User: The target is a STAS/SEC14 domain-containing protein.

Target sequence: MIELLPETKGNLIAVKMSGTVTEADMDMYFGRVEEIFLQERIEHLLLDWSELDGWAPGARTVGTWFGMHHRALMGRVAVLADNIWEDETVRITDIFQSATVRRFTPAEREKAMAWIREG

Starting nanobody, numbered sequentially: QVQLVESGGGLVQPGGRLRLSCAASGFTSNDILMQWYRQSPGTERELVAAIILSIGYTDYGDSVKGRFTISRDNAKTTVYLEMNSLKPEDTATYYCSARYKGRQYWGRGTQVTVSS

Folding the sequences together gives this model.
């Protein structure tokens, strides 16, 4: 499942990914996010992976392609994730080459938000 | 205008191999996600393989991992699906798809039949 979080406001998109994320979940998320990109100058991303179990076939590729499509627009990308997701966080850094990507533990949500506000 | 043309389908015996091609045209960059899907009558369309053309990042459906390989030729904007160790369960119409600038495009499909 993918859901937009209440922190989504102004130049920030905040999204939570939970359970096993499917290609269909990514398609629905991108449809909503593209509408936001048409209306707002988005510069920051918060990815909440605190309840993420994994990716179904195709989901990772769609997510990677979408991130690359918008990578030139991103300033800061915060990832809320346990250590088990370190390799995936490195992959996010490769996708968002012009952005600054930083991982925070799920307990560090407020620290992540403060870090985004500095950008 | 965007076009996707599949080729290479046909009839093959179990254990055989086939190579599918998808030639893409009408794109102005290689920021494209190319995918192969398949569908048998009475089933839902399922992902077979995917590749991001610009970086070569790939993914596969669980039932084809280790047997199928997706590859690219960016000079021709073409992707290939090498299908090895084919099984009767691989019998389907195979569709090429491309995602580009928020849109998804489809080819007409090519039939693959694996039969004794």
């Amino acid at each position: 499942m993918i859901e937009l979080l209440p922190e989504t406001k102004g130049n920030l998109i905040a999204v939570k990914m939970s359970g096993t994320v499917t290609e269909a979940d990514m398609d629905m998320y991108f449809g909503r996010v593209e509408e936001i990109f048409l209306q707002e100058r988005i510069e920051h991303l918060l990815l909440d992976w605190s309840e993420l179990d994994g990716w179904a076939p195709g989901a990772r590729t769609v997510g990677t392609w979408f991130g690359m499509h918008h990578r030139a627009l991103m300033g800061r990308v915060a990832v809320l994730a346990d250590n088990i997701w370190e390799d995936e966080t490195v992959r996010i850094t490769d996708i968002f080459q012009s952005a600054t990507v930083r991982r925070f533990t799920p307990a560090e949500r407020e620290k992540a938000m403060a870090w985004i506000r500095e950008g | 205008q965007v076009q996707l043309v599949e080729s290479g389908g046909g009839l093959v015996q179990p254990g055989g191999r086939l190579r599918l091609s998808c030639a893409a045209s009408g794109f102005t960059s290689n920021d494209i996600l190319m995918q192969w899907y398949r569908q048998s009558p009475g089933t839902e369309r399922e992902l077979v393989a995917a590749i991001i053309l610009s970086i070569g990042y790939t993914d596969y459906g669980d039932s084809v991992k280790g047997r199928f390989t997706i590859s690219r030729d960016n000079a021709k904007t073409t992707v290939y699906l090498e299908m090895n160790s084919l099984k009767p369960e691989d019998t389907a119409t195979y569709y090429c798809s491309a995602r580009y600038k928020g849109r998804q495009y489809w080819g007409r499909g090519t039939q693959v039949t694996v039969s004794s």

Expert: All structures and binding changes here are computed predictions, unconfirmed by measurement.

User: Where does binder variant p.Ile55Trp/p.Tyr57Gln land relative to the starting template?

Expert: Above it in predicted binding, so it becomes the template. In CDR2, Trp55 keeps isoleucine's contact with target Met68 and adds Thr64, Asp94 and Ile95. Gln57 loses tyrosine's packing against target Arg91, retains Thr61 and Thr64, and hydrogen-bonds to the latter. Either swap could explain the gain.

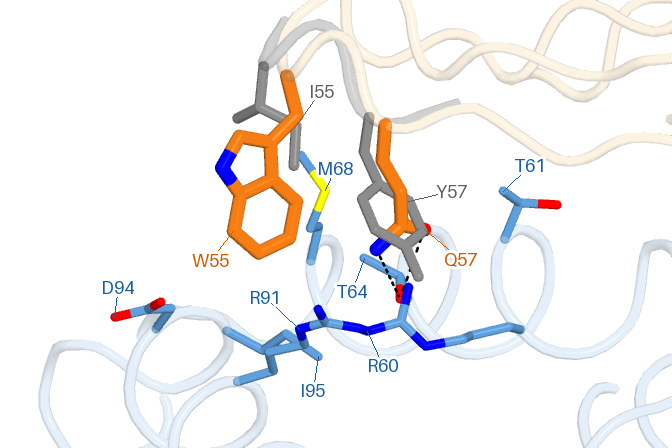
The p.Ile55Trp/p.Tyr57Gln swaps near target Thr64 and Met68, with old side chains gray, new ones orange and target residues blue. Throughout, dashed lines are the polar contacts of just the one model drawn; the text follows the consensus of the predictions, so the two can differ.

User: Is p.Asp59Gly/p.Arg99Leu likely to gain or lose affinity?

Expert: Likely to lose a great deal, with no reliable pose predicted. In the template, CDR2's Asp59 hydrogen-bonds to the backbone of target Gly58, and CDR3's Arg99 forms salt bridges with target Glu23 and Asp27. Neither replacement has a side chain capable of those bonds.

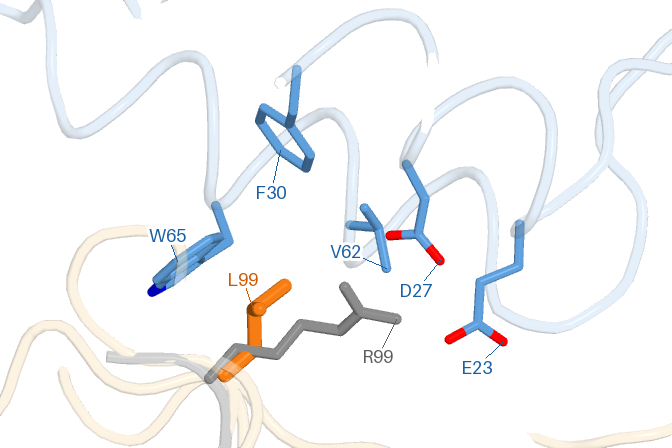
The p.Arg99Leu swap overlaid on the template's pose, near target Glu23 and Asp27.

User: Evaluate the effect of p.Leu33Phe/p.Asp59Phe on affinity.

Expert: Predicted affinity decreases sharply, and the binder's placement is uncertain. CDR1's Leu33 normally rests against target Thr61, Val62 and Trp65. A ring may crowd that helical surface, while Phe59 cannot supply aspartate's hydrogen bond.

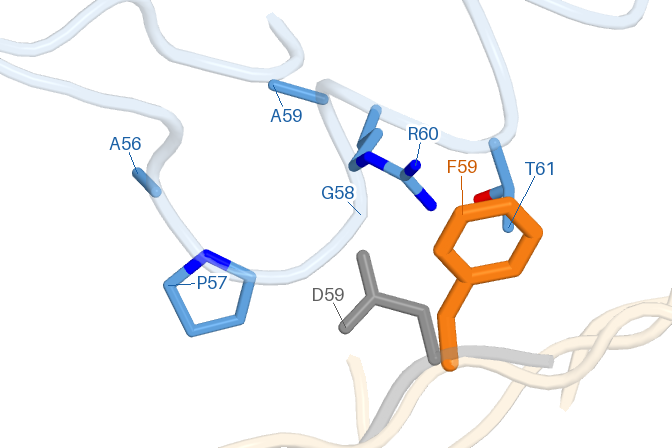
The p.Asp59Phe swap overlaid on the template's pose, near target Pro57 and Gly58.

User: Can I order p.Ile52Glu/p.Arg99Tyr without worrying about losing binding?

Expert: No, predicted binding drops steeply, without a dependable pose. CDR2's Ile52 covers target Thr61, Thr64, Trp65 and Met68, where burying a charge is probably costly. Tyr99 also lacks arginine's positive charge.

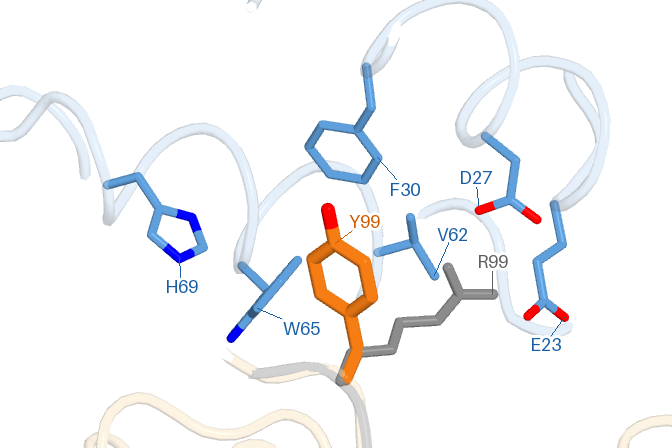
The p.Arg99Tyr swap overlaid on the template's pose, near target Asp27 and Trp65.

User: Estimate whether p.Asp59Asn/p.Arg99Lys improves, impairs or maintains binding.

Expert: It is predicted to impair binding severely. Both swaps are conservative, and no trustworthy pose explains the loss. Lysine keeps the charge but may not span target Glu23 and Asp27 as arginine's broad tip does; Asn59 could also be responsible.

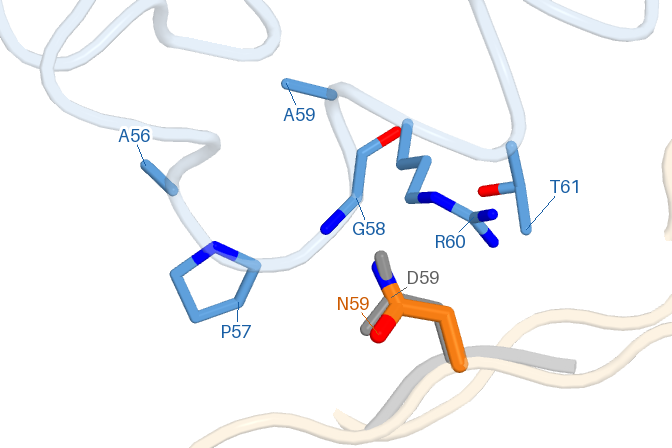
The p.Asp59Asn swap overlaid on the template's pose, near target Gly58 and Thr61.

User: Where does p.Leu33Asp/p.Asp59Gly land relative to the template?

Expert: Far below it in the predictions, with no settled pose. Asp33 would put a charge where leucine meets hydrophobic target Val62 and Trp65, and Gly59 removes the side chain that holds the target's Gly58 loop.

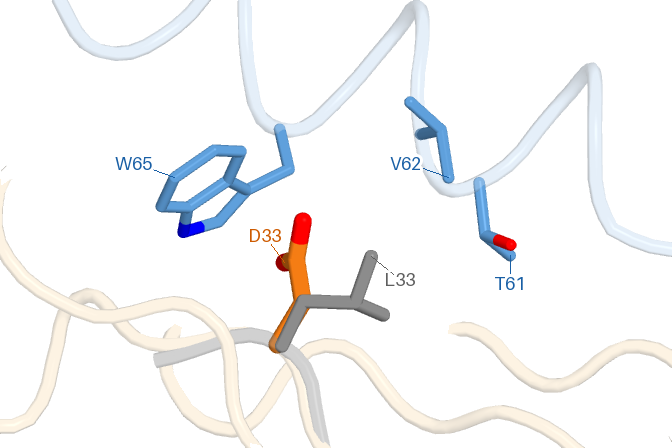
The p.Leu33Asp swap overlaid on the template's pose, near target Val62 and Trp65.

User: Assess whether p.Ile52Gln/p.Gly102Pro gains or loses affinity.

Expert: It is expected to lose affinity. Polar Gln52 only grazes target Trp65 and Met68, giving up isoleucine's packing along the helix, a plausible cause. In CDR3, Gly102 brushes target Trp65, whereas Pro102 makes no lasting contact.

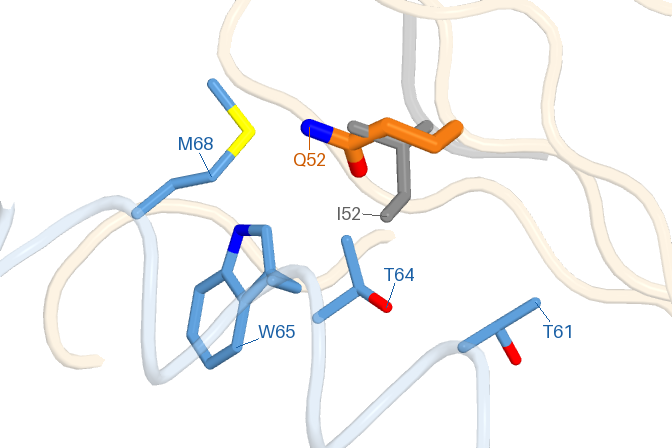
The p.Ile52Gln swap near target Thr61, Thr64, Trp65 and Met68.

User: How does p.Gln57Glu/p.Gly102Leu affect affinity?

Expert: Predicted affinity increases, and this design becomes the template. Glu57 keeps glutamine's contacts, and its negative charge adds salt bridges to target Arg60 and Arg91. Leu102 reaches target Glu34, Trp65, Phe66 and His69, a largely aromatic patch that glycine cannot cover. Both plausibly help, although binder Asp59 loses some packing.

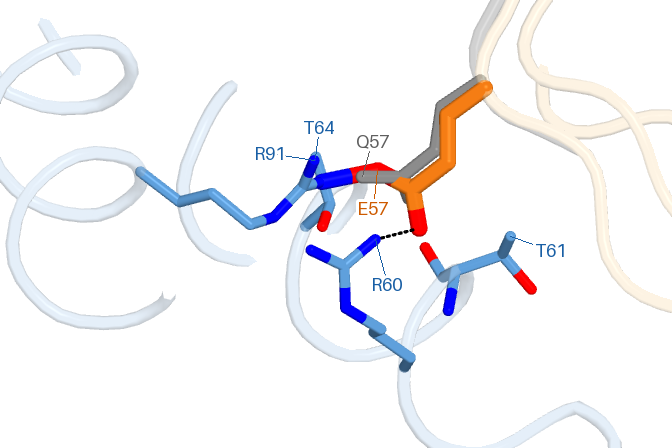
The p.Gln57Glu swap near target Arg60, Thr64 and Arg91.

User: Can I order p.Leu33Lys/p.Leu102Pro without risking binding?

Expert: No, computed binding falls heavily, and no clear pose emerges. Both leucines touch target Trp65 in the template. Lys33 would bring a charge to that ring, while Pro102 offers less reach and may distort CDR3.

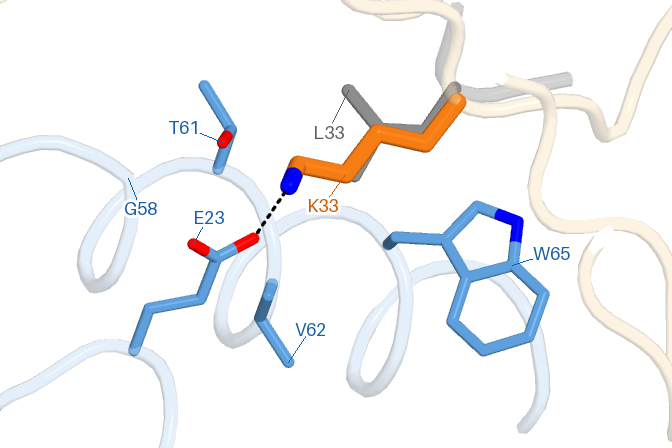
The p.Leu33Lys swap near target Thr61, Val62 and Trp65.

User: Does p.Leu33Ile/p.Arg99Tyr improve, impair or maintain binding?

Expert: It greatly impairs predicted binding. Ile33 retains leucine's partners, and Tyr99 still lies against target Val62 and Trp65. However, a hydrogen bond to target Asp27 replaces arginine's salt bridges, suggesting that packing cannot compensate for them. Binder Glu57 also loses its hold on target Thr64.

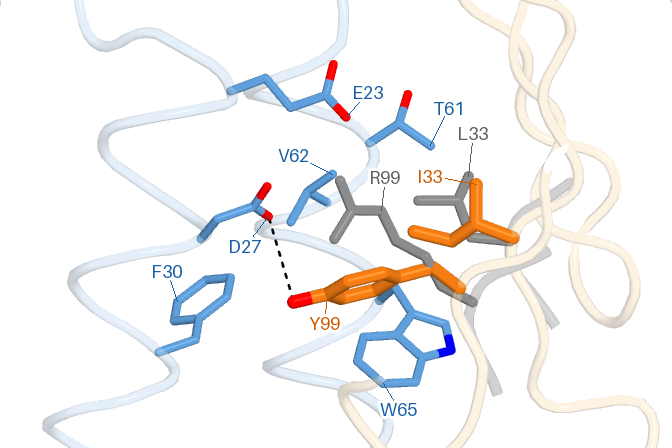
The p.Leu33Ile/p.Arg99Tyr swaps near target Asp27, Val62 and Trp65.

User: Where does p.Arg99Tyr/p.Tyr100Phe land against the template?

Expert: Far below it, as modelled. Tyr99 again trades the salt bridges for a hydrogen bond to target Asp27, and binder Leu102 loses target Trp65 and Phe66. Either ring at CDR3 position 100 only skims the target, so losing arginine is the likelier cause.

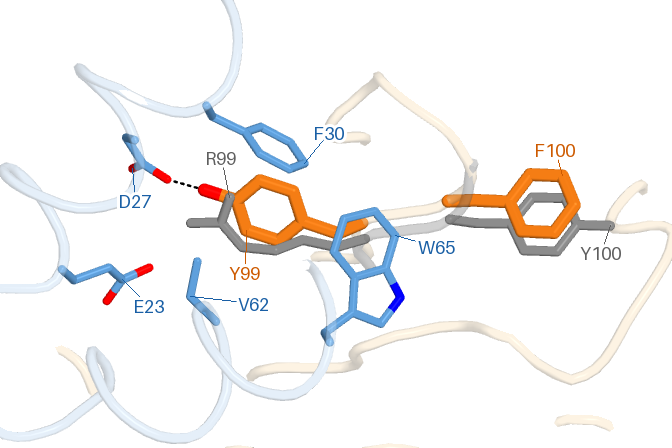
The p.Arg99Tyr/p.Tyr100Phe swaps near target Asp27, Phe30 and Trp65.

User: Is p.Ile32Leu/p.Gln35Tyr/p.Ile52Ser/p.Leu102Asn likely to gain or lose affinity?

Expert: A large loss is predicted, with the pose unresolved. In the template's CDR1, Ile32 hardly meets the target, but Gln35 hydrogen-bonds to target Glu23, where tyrosine may not fit. Ser52 and Asn102 replace hydrophobic contacts around target Trp65 with polar groups. The blame cannot be separated.

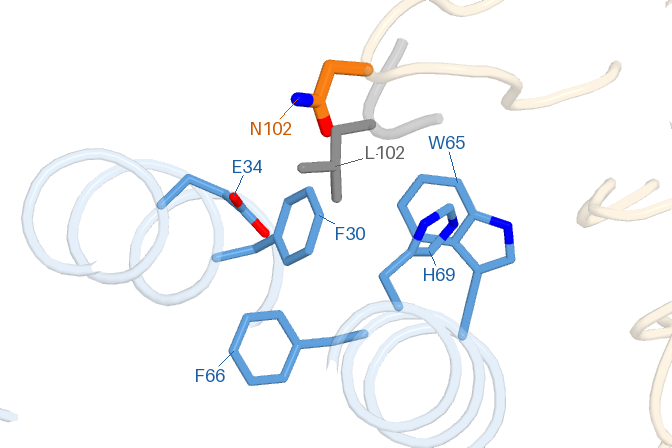
The p.Leu102Asn swap near target Glu34, Trp65, Phe66 and His69.

User: Evaluate the effect of p.Asp31Trp/p.Gln35His/p.Glu57Trp/p.Arg99Phe.

Expert: Computed affinity decreases drastically, leaving no credible pose. Uncharged rings replace Asp31, which pairs with target Arg71, and the likewise salt-bridged Glu57 and Arg99. His35 may also disturb the bond to target Glu23. Lost charge pairing and added bulk could both contribute.

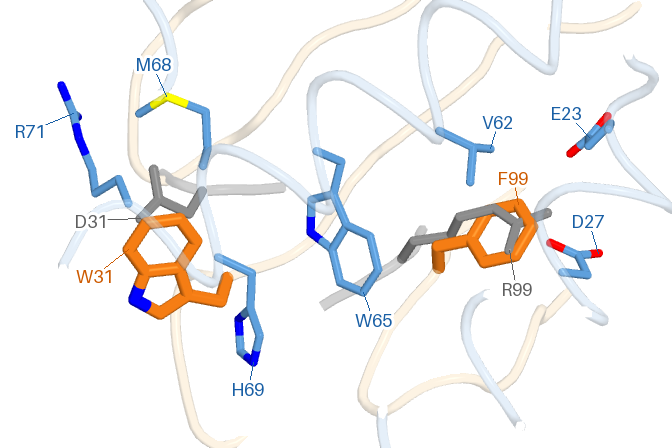
The p.Asp31Trp/p.Arg99Phe swaps near target Glu23, Asp27 and Arg71.

User: Can I order p.Arg99Ser/p.Leu102Ile and expect to keep binding?

Expert: No, predicted binding drops markedly. Short, neutral Ser99 touches target Trp65 but loses both acids. Ile102 meets target Phe30 and Glu34, giving up leucine's Trp65, Phe66 and His69 contacts. Either change could hurt.

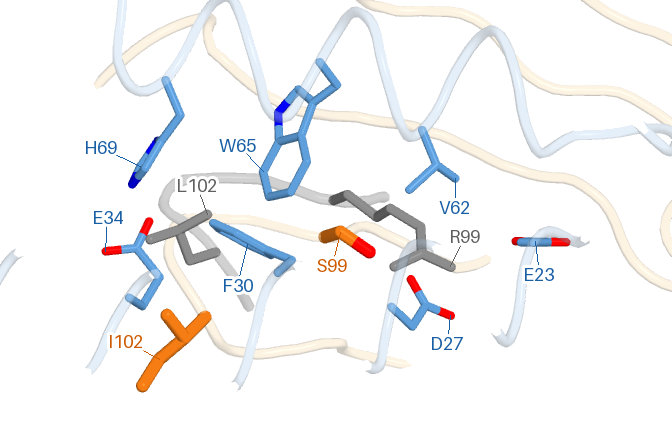
The p.Arg99Ser/p.Leu102Ile swaps near target Phe30, Glu34 and Trp65.

User: Estimate what p.Leu33Val/p.Ser54Met does to binding.

Expert: It is expected to impair binding badly. Shorter Val33 keeps target Trp65 but loses Thr61 and Val62, and binder Ala50, Ile52 and Glu57 each shed contact. CDR2 position 54 scarcely reaches target Met68 either way, so the lost leucine probably matters more.

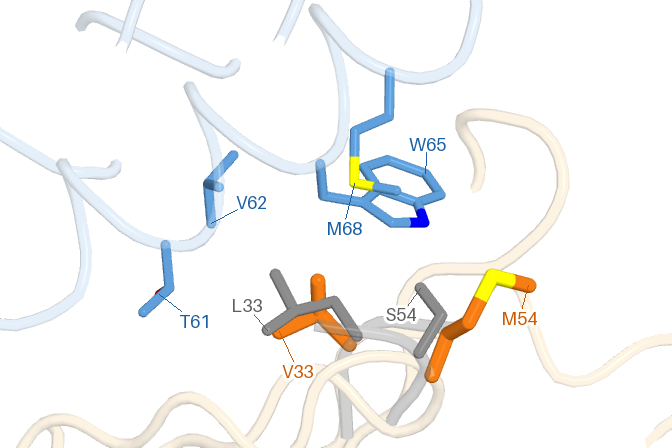
The p.Leu33Val/p.Ser54Met swaps near target Val62, Trp65 and Met68.

User: Where does p.Asp31Asn/p.Trp55Ile/p.Tyr100Ala/p.Arg103Leu land relative to the template?

Expert: Above it in predicted binding, so these swaps are kept. Asn31 loses the salt bridge to target Arg71 but adds a hydrogen bond to Trp65's backbone and packing against Met68. Restored Ile55 keeps target Met68 while releasing Asp94 and Ile95. Binder position 100 stays marginal, and 103 makes no persistent contact before or after. The contacts do not establish which swap helps.

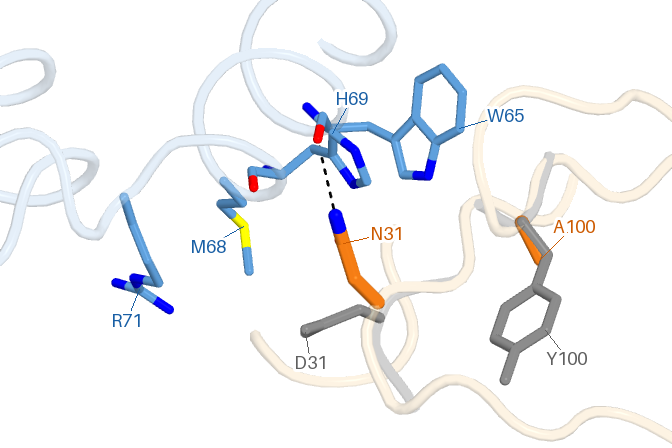
The p.Asp31Asn/p.Tyr100Ala swaps near target Trp65, Met68 and Arg71.

User: Which design is best overall?

Expert: That last one, which is predicted to bind far better than the start and carries p.Asp31Asn/p.Tyr57Glu/p.Tyr100Ala/p.Gly102Leu/p.Arg103Leu.

Final sequence: QVQLVESGGGLVQPGGRLRLSCAASGFTSNNILMQWYRQSPGTERELVAAIILSIGETDYGDSVKGRFTISRDNAKTTVYLEMNSLKPEDTATYYCSARAKLLQYWGRGTQVTVSS

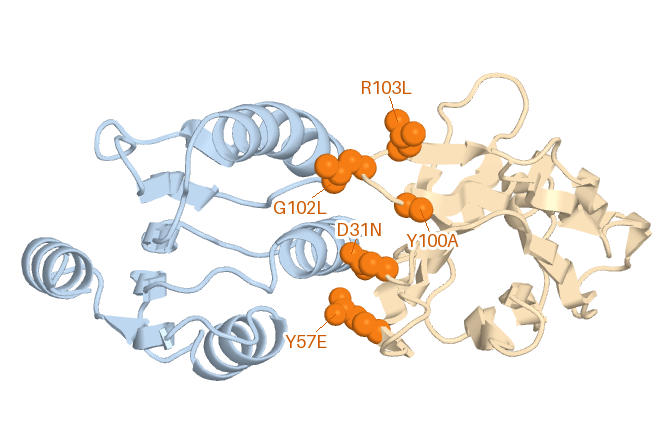
The final complex, with the target pale blue, the binder pale orange and side chains differing from the start as orange spheres.

User: What does this target want from a binder?

Expert: The predictions favor aliphatic side chains around target Trp65 and its helix, supplied by binder Leu33, Ile52 and Leu102. Complementary charges flank them: binder Arg99 meets target Glu23 and Asp27, and binder Glu57 meets target Arg60 and Arg91. Hydrogen bonds complete the interface, from binder Gln35 and framework Tyr37 to target Glu23, and from binder Asn31 and Asp59 to the target's backbone. Large aromatics at binder positions 55 and 100 appear dispensable.

The predictions disfavor charge or altered size at binder position 33, polar residues at 52, and replacing Leu102, Asp59 or Arg99, the last even with lysine. Because every design combines swaps, these individual preferences remain inferences.